# Nanobody design against a Paenibacillus HIT family protein

The target was a HIT family protein from an unclassified Paenibacillus.

Target sequence: MDCLGCRIANGIEPGLNIVYANEYITCVLDIDPFNEGHTLILPKKHYWDVDEMDAETAHAVMDASQKLSALFKRLYQPDGIRIIADGGKFNDLTHYHMHVLPRYEGDGLLWGEPLHPDGAGGRLGETRLRMVEALIEKEPMLKKAMDTLEFLSQDAASNEASSTSSKV

Starting nanobody, numbered sequentially like the target: QVQLQESGGGLVQAGGSLRLSCAASGSTLSTYNMGWYRQAPGKEREQVAGISIEGNTGYADSVKGRFTISRDNDTVYLQMNSLKPEDTAVYYCAAFDPSKPTVGYEPDYWGQGTQVTVSS

Predicted structure:
């Protein structure tokens, strides 16, 4: 498989500015940085989207982002740190990569507004219920855990009400 | 411990071809990502090609289309075609152990180098 992300992550693509690597990931400077130090964290295995990664690799990506964040604070004293990864059609590299970059007041890196707002803010309750039910459907143990918590909450409320009545 | 040994360097006319080989003593190369680097007089050492354990390859723009890196379990090769005088350098084989953490960009093992000289 010919994948630029794989070549970068495994150190075989010449002309890159690799900062750190371990057995799971490689950190390389972005060639078009938004701000100085803008770094990409790439897994060594070929994953396109975040949900494809094994747990050890996902943990290594997050650990590297923590190292980079601390490093940027020491080197640049930024106003904040941005961490972002795009998936699907918006992942131009076709290989998972997390951006980590220092941010400054007035640096011009803005959060975009939707071109065509669809009213999602007015559907939050419906959206919540749909997402909760879909999660339970895929992971039935979540339903059992939720039923247990709901039962314990009802039992605690019942006991408190009963206890208040008895003692008063 | 990996000890890398390059061979196949020499003098060649511009437009000619040369094939470099790199082998390890005391171990196989099958668990390393491998690269070829070169250093011309007065210049910084630069990576010209790399090959992963799985066989994926990468090339510097200056050699793309002219150089081909390949490997088997024990040996890494660099086929150099359409050679130019600016390709004159000492060529080094390098091994990268993907299991070891590293800071910066540094192969874990280097060969001693082989001279390639391209005459005009």
């Amino acid at each position: 498989m010919d994948c630029l992300g794989c070549r970068i992550a495994n150190g075989i693509e010449p002309g890159l500015n690799i900062v750190y690597a371990n057995e799971y990931i490689t950190c390389v400077l972005d060639i078009d940085p938004f701000n100085e130090g803008h770094t990409l964290i790439l897994p060594k295995k070929h994953y396109w989207d975040v949900d494809e990664m094994d747990a050890e690799t996902a943990h290594a990506v997050m650990d590297a982002s923590q190292k980079l964040s601390a490093l940027f604070k020491r080197l640049y004293q930024p106003d904040g740190i941005r961490i972002i990864a795009d998936g699907g059609k918006f992942n131009d590299l076709t290989h998972y990569h997390m951006h980590v970059l220092p941010r400054y007041e007035g640096d011009g890196l803005l959060w975009g507004e939707p071109l065509h707002p669809d009213g999602a803010g007015g559907r939050l309750g419906e959206t919540r219920l749909r997402m909760v039910e879909a999660l339970i459907e895929k992971e039935p143990m979540l339903k059992k855990a939720m039923d247990t918590l709901e039962f314990l909450s009802q039992d605690a409320a019942s006991n408190e009400a009963s206890s208040t009545s008895s003692k008063v | 411990q990996v000890q890398l040994q390059e061979s196949g360097g020499g003098l060649v006319q511009a437009g000619g071809s040369l094939r470099l080989s790199c082998a390890a003593s005391g171990s196989t190369l099958s668990t390393y990502n491998m690269g070829w680097y070169r250093q011309a007089p007065g210049k910084e050492r630069e990576q010209v090609a790399g090959i992963s354990i799985e066989g994926n390859t990468g090339y510097a723009d200056s050699v793309k289309g002219r150089f081909t890196i390949s490997r088997d379990n024990d040996t890494v090769y660099l086929q150099m075609n359409s050679l130019k005088p600016e390709d004159t350098a000492v060529y080094y084989c390098a091994a990268f152990d993907p299991s070891k953490p590293t800071v910066g960009y540094e192969p874990d093992y280097w060969g001693q180098g082989t001279q390639v000289t391209v005459s005009s």

All structures here were computed, and each change in binding reflects a model's assessment of that variant's interface, not a measurement.

## Y59K and G104T

The first mutant combined two replacements in the nanobody. Y59, in CDR2, grazed the target's P14, while G104, in CDR3, made a backbone-to-backbone hydrogen bond with the target's V19.

The pair was predicted to bind more weakly, so the starting design remained the incumbent, the best design so far. The model could not place the mutant with confidence. A branched threonine may have crowded the backbone pairing, but the effects of the two replacements could not be separated.

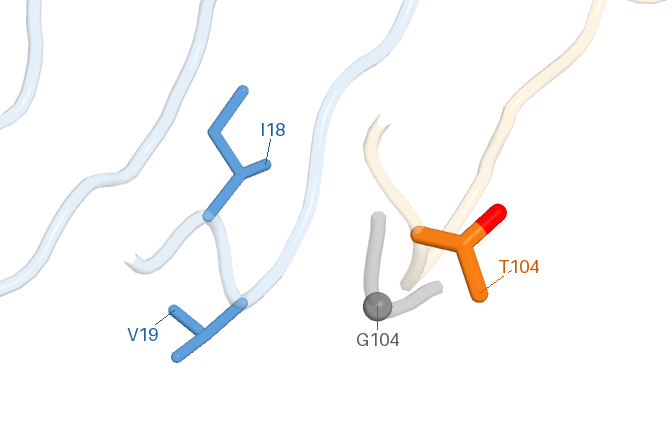
G104T beside the target's I18 and V19, with the old side chain in gray, the new one in orange and target residues in blue. Throughout, dashed lines are the polar contacts of just the one model drawn; the text counts only contacts that most of the models share.

## N56L

The binder's N56, in CDR2, made only glancing contact with the target's M1, C6 and I12.

Leucine here was expected to enhance affinity, and the mutant became the incumbent. L56 packed against the target's D2, C6, R7 and I12, although the framework residue Q47 lost its hydrogen bond to the backbone of target G11. A nonpolar side chain probably suited the surface formed by C6, I12 and the aliphatic stem of R7 better than a polar amide did.

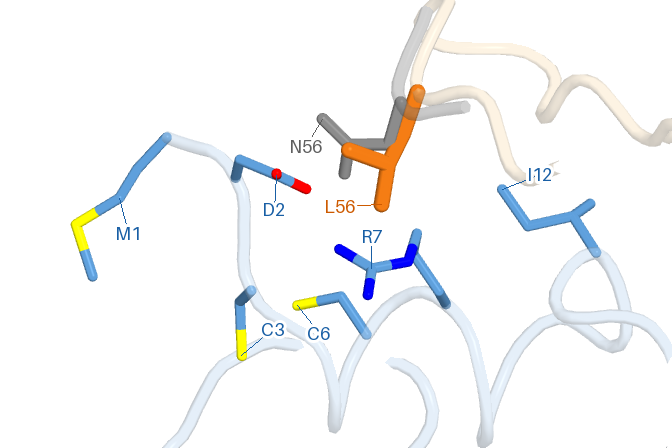
N56L with target residues M1, D2, C3, C6, R7 and I12.

## T102M

In CDR3, T102 rested against the target's A21 and shared a backbone hydrogen bond with it.

With methionine, the nanobody was predicted to bind more weakly, and T102 stayed. The hydrogen bond survived, but the packing on A21 disappeared. Threonine branches at its beta carbon and favors an extended backbone, so it may have suited pairing with a target strand better than the long, flexible methionine.

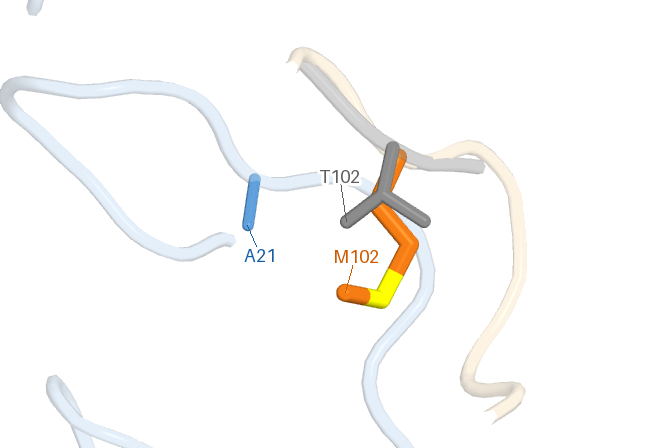
T102M next to the target's A21.

## Y105V

The CDR3 residue Y105 lay against the target's G11 and I18 and hydrogen-bonded to the backbone of target N10.

Valine was expected to reduce affinity greatly and was not kept. No reliable binding arrangement emerged. The likely problem was reach: valine is much shorter than tyrosine and has no polar tip to offer the target's backbone.

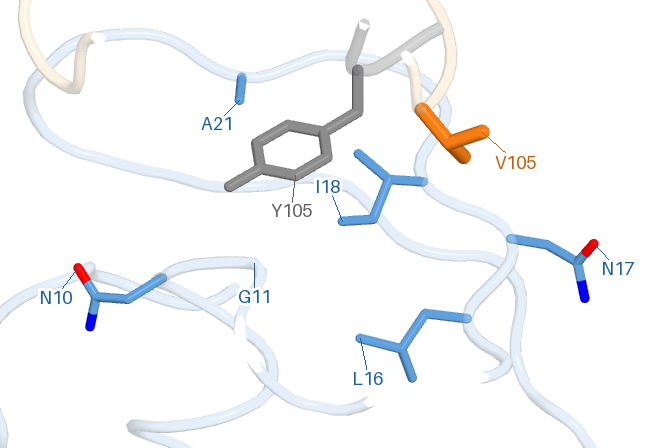
Y105V among the target's N10, G11, L16, N17, I18 and A21.

## I53S

I53 belonged to CDR2 but had no consistent contact with the target.

Predicted affinity was essentially unchanged with serine, and the incumbent stood. S53 also made no lasting contact, which probably explains why such a different side chain mattered so little.

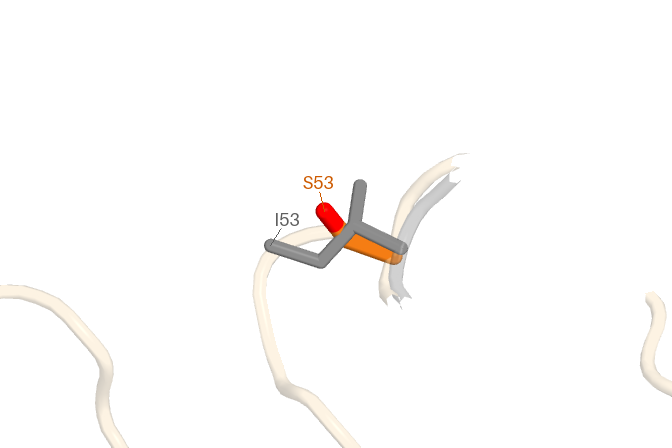
I53S, with no target residue near enough to be drawn.

## Y59I and S99K

This mutant replaced Y59, which brushed the target's P14, together with S99 in CDR3, which packed against the target's E23.

The combination was predicted to bind more tightly, and both replacements joined L56 in the new incumbent. I59 still only brushed P14, K99 still packed against E23, and the binder's T102 lost its packing on target A21. A positive lysine beside a negative glutamate could have helped, but no salt bridge appeared, and neither replacement could be credited individually.

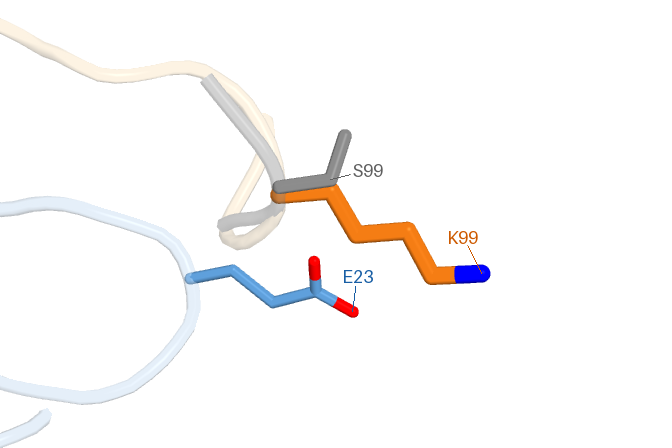
S99K beside the target's E23.

## L56E and I59Y

The binder's L56, which sat against the target's C6, R7 and I12, became glutamate. At the same time I59, at the edge of target P14, reverted to tyrosine.

Together these replacements were expected to reduce affinity, and neither was carried forward. E56 touched R7 and hydrogen-bonded to the backbone of target C3, but it also came close to the target's negatively charged D2. Y59 grazed P14, and T102 regained its packing on target A21. Charge repulsion and lost nonpolar contact were plausible causes, though the reversion might also have contributed.

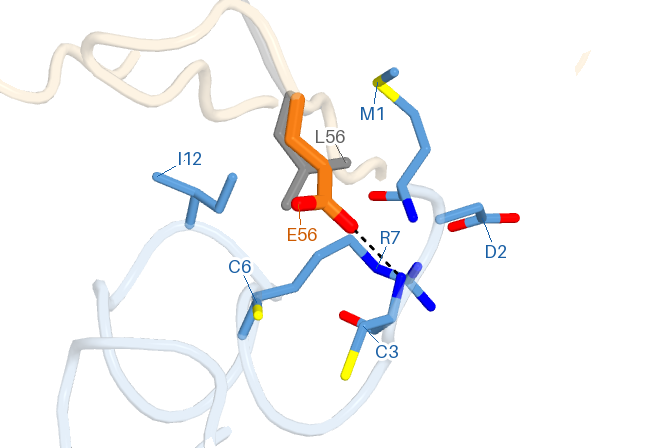
L56E with the target's M1, D2, C3, C6, R7 and I12.

## P98F

In the incumbent, P98 of CDR3 used its backbone to hydrogen-bond with the target's K44.

The phenylalanine mutant was predicted to bind more weakly, so proline remained. F98 packed against the target's N10 and K44 and made a backbone hydrogen bond with target E23 in place of the one to K44. These contacts did not explain the decline. The large aromatic ring may have been awkward in such polar surroundings.

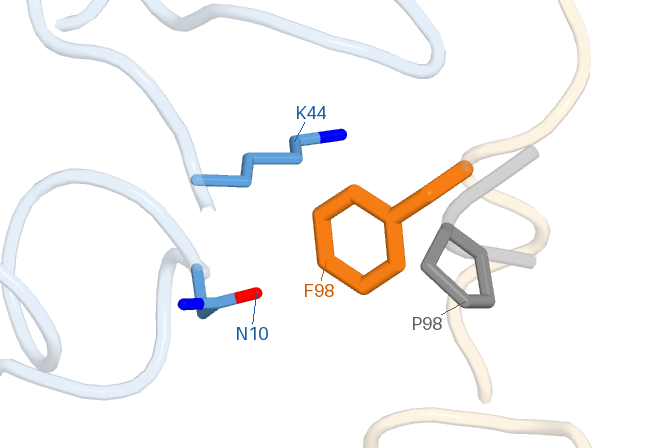
P98F near the target's N10 and K44.

## L56E

Glutamate now replaced the binder's L56 on its own, with I59 left in place. The leucine had covered the target's C6, R7 and I12.

This single replacement was expected to reduce affinity, and the incumbent kept its leucine. E56 packed only on I12 and again approached the like charge of target D2, while T102 recovered its contact with target A21. Glutamate alone was therefore enough for a predicted loss, probably because it brought negative charge near D2 while giving up nonpolar packing.

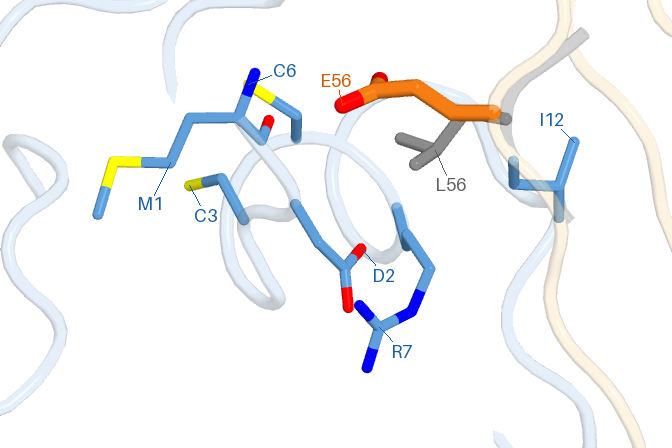
The single replacement L56E amid target residues M1, D2, C3, C6, R7 and I12.

## N33A and T102V

N33, in CDR1, hydrogen-bonded to the backbone of the target's N10. T102, replaced in the same mutant, paired its backbone with that of the target's A21.

The model predicted far weaker binding, and both replacements were dropped. It found no dependable position for the nanobody. Alanine cannot make asparagine's side-chain hydrogen bond, and valine keeps threonine's shape but lacks its hydroxyl. Either loss of a polar group, or both, could have been responsible.

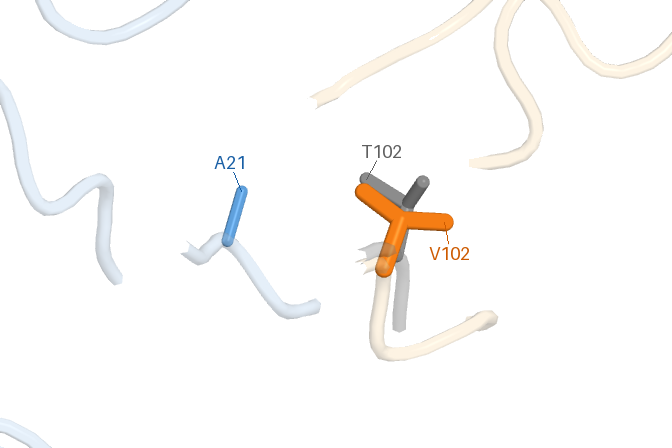
T102V alongside the target's A21.

## P101L and Y105R

Both replacements fell in CDR3. P101 packed against the target's N22, while Y105 contacted the target's G11, I18 and A21 and hydrogen-bonded to the backbone of N10.

Reduced affinity was expected for the pair, which left the incumbent in place. L101 packed on target Y20 instead of N22. R105 lay against the target's L16 and I18 and hydrogen-bonded to the backbones of G11, E13 and L16. Losing a rigid proline may have loosened CDR3, although this mutant alone could not assign the cause.

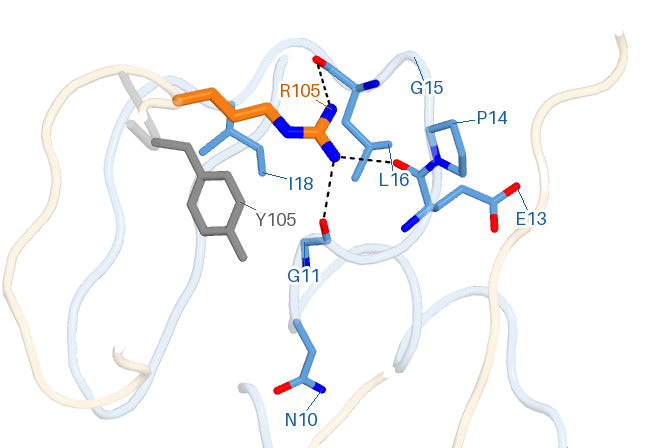
Y105R with the target's N10, G11, E13, P14, G15, L16 and I18.

## L56M

Methionine was the next substitute for the binder's L56, which packed against the target's C6, R7 and I12.

The mutant was predicted to bind about as tightly as the incumbent, and leucine was retained. M56 touched the same target residues. This patch apparently favored a nonpolar side chain of about this size without requiring leucine's exact shape.

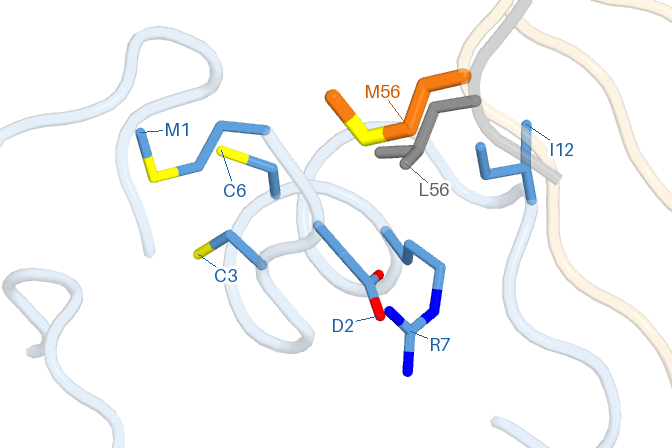
L56M against the target's M1, D2, C3, C6, R7 and I12.

## G50D

G50, in CDR2, made only slight contact with the target's I12.

Aspartate was expected to reduce affinity sharply and was discarded. The mutant had no confidently modelled complex. Glycine had probably left room for the target's loop, whereas aspartate added both bulk and a charge that would be costly to bury beside isoleucine.

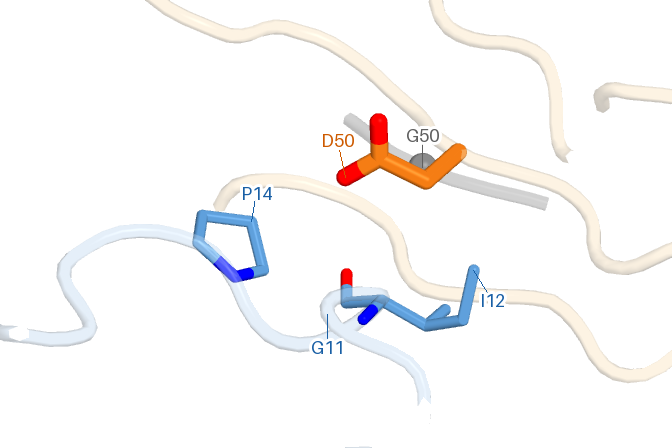
G50D facing the target's G11, I12 and P14.

## G58W

Another CDR2 glycine, G58, lightly touched the target's R7, I12, E13 and P14.

With tryptophan, binding was predicted to be much weaker, so the incumbent was unchanged. The model could not settle on a bound arrangement. The indole ring was probably too large for the gap between CDR2 and the target's loop.

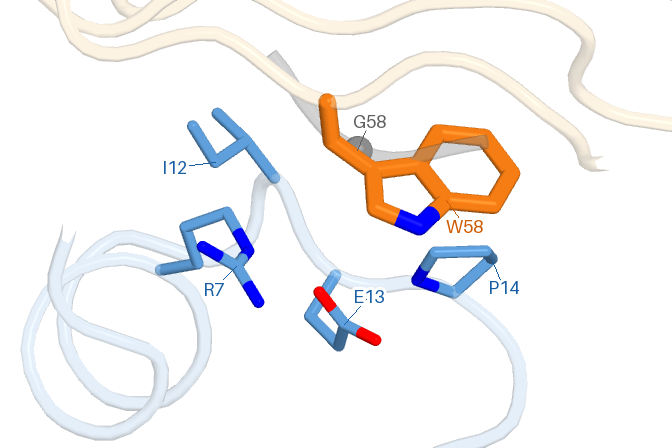
G58W with target residues R7, I12, E13 and P14.

## G104P

The binder's G104 was joined to the target's V19 by a hydrogen bond between their backbones.

The proline mutant was predicted to bind more weakly and was set aside. P104 had no steady contact with the target. The binder's V103 began to pack on target Y20, but Y105 lost its hydrogen bond to target N10 and its packing on G11. Proline lacks a backbone NH and restricts the chain's shape, so it probably broke the pairing and shifted its neighbors.

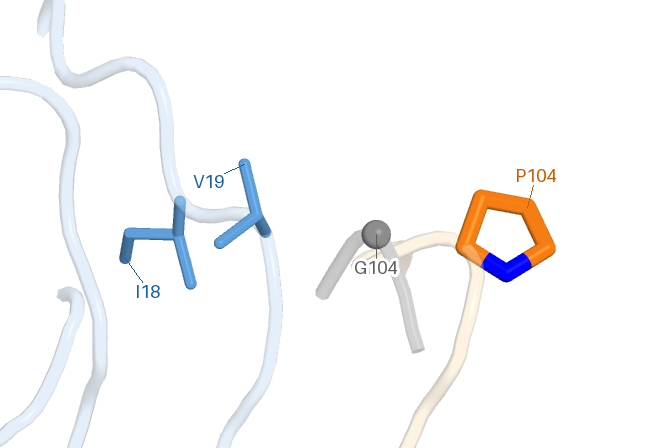
G104P next to the target's I18 and V19.

## Y105R

Arginine replaced Y105 again, this time with P101 intact. The tyrosine had packed on the target's G11, I18 and A21 and bonded to the backbone of N10.

Little change in affinity was expected, and tyrosine stayed. R105 packed on G11 and I18 and hydrogen-bonded to the backbones of target G11 and E13. Unlike valine, arginine has a long body and a polar tip, which probably let it stand in for tyrosine. This also suggested that the earlier double mutant had suffered from P101L, alone or in combination.

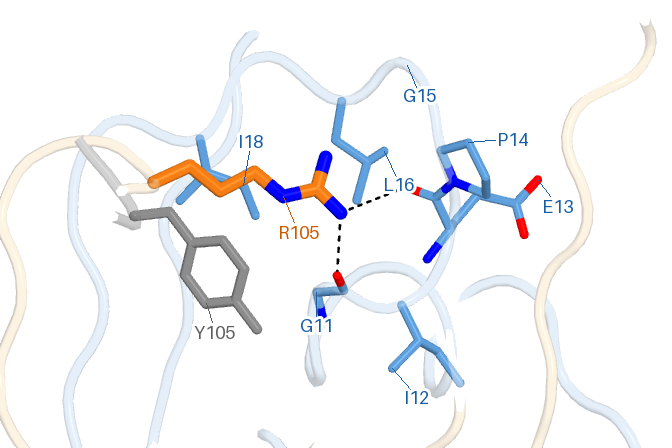
Y105R alone, among the target's G11, I12, E13, P14, G15, L16 and I18.

## P98I

Isoleucine replaced the binder's P98, whose backbone hydrogen-bonded to the target's K44.

Predicted binding stayed about level, and the incumbent kept proline. I98 lost the hydrogen bond and only skimmed the target's N22, E23 and K44. Neither that bond nor proline's rigidity seemed essential, which made phenylalanine's bulk a likelier reason for the earlier decline.

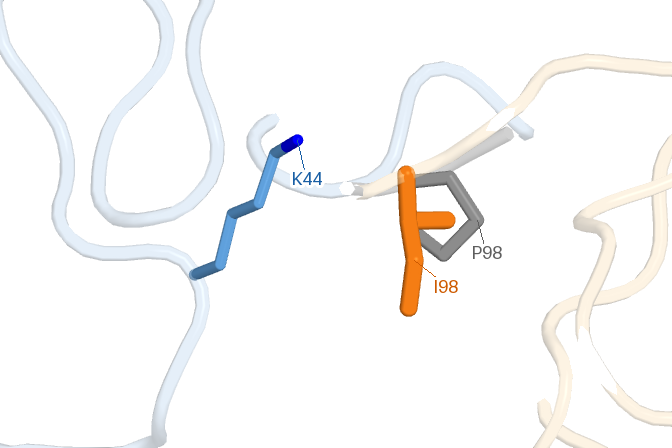
P98I near the target's K44.

## G58A

Alanine added a single methyl group at the binder's G58, which had loosely contacted the target's R7, I12, E13 and P14.

This replacement was expected to enhance affinity, and the mutant became the incumbent. A58 packed against I12 and E13, and the binder's Q47 gained a hydrogen bond to the backbone of target I12. The methyl probably filled a small space that could not accommodate tryptophan.

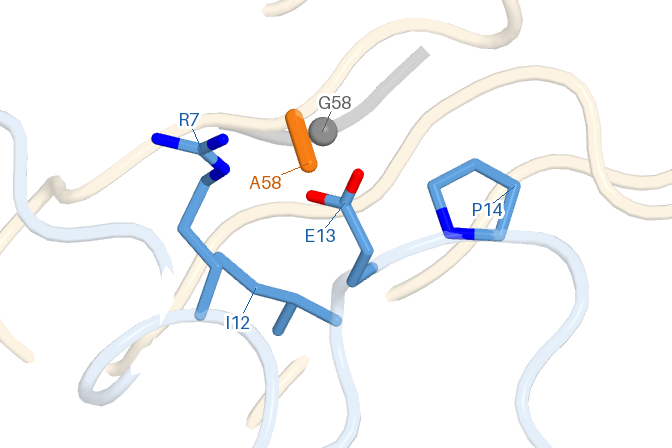
G58A beside the target's R7, I12, E13 and P14.

## The final design and what the target favored

The best design overall carried N56L, G58A, Y59I and S99K. It was predicted to bind far more tightly than the starting nanobody, with moderate confidence in the modelled interface.

Final sequence: QVQLQESGGGLVQAGGSLRLSCAASGSTLSTYNMGWYRQAPGKEREQVAGISIEGLTAIADSVKGRFTISRDNDTVYLQMNSLKPEDTAVYYCAAFDPKKPTVGYEPDYWGQGTQVTVSS

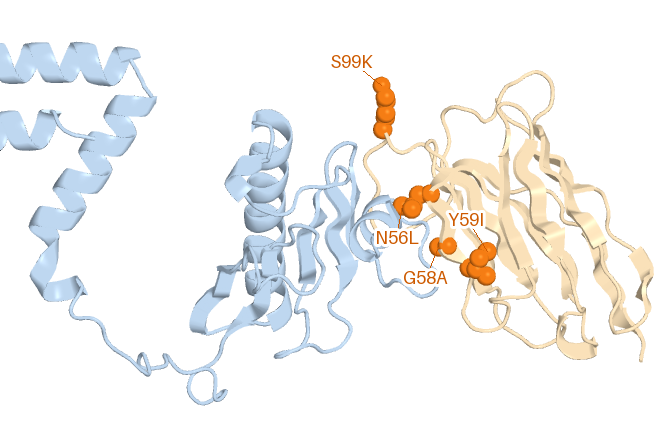
The whole final complex, with the target in pale blue, the binder in pale orange and side chains that differ from the start as orange spheres.

The predictions favored close nonpolar packing around the target's I12, which the binder's S52, L56 and A58 all touched. Position 56 did best with leucine or methionine, position 58 with alanine, and position 50 with its original glycine. Nearby, the binder's N33 and Q47 hydrogen-bonded to the backbones of target N10 and I12, while Q47 and A60 packed on target P14.

In CDR3, the predictions favored backbone pairing with the target's strand, with G104 opposite V19 and T102 opposite A21. Position 105 called for a long side chain with a hydrogen-bonding tip, tyrosine or arginine, that could cover the target's G11 and I18. P101 against target N22 appeared worth keeping, and position 98 accepted proline or isoleucine. K99 beside target E23 and I59 near target P14 were favored only as a pair.

The predictions argued against negative charge at binder positions 50 and 56, large aromatic rings at 58 and 98, methionine at 102, proline at 104 and a short nonpolar side chain at 105.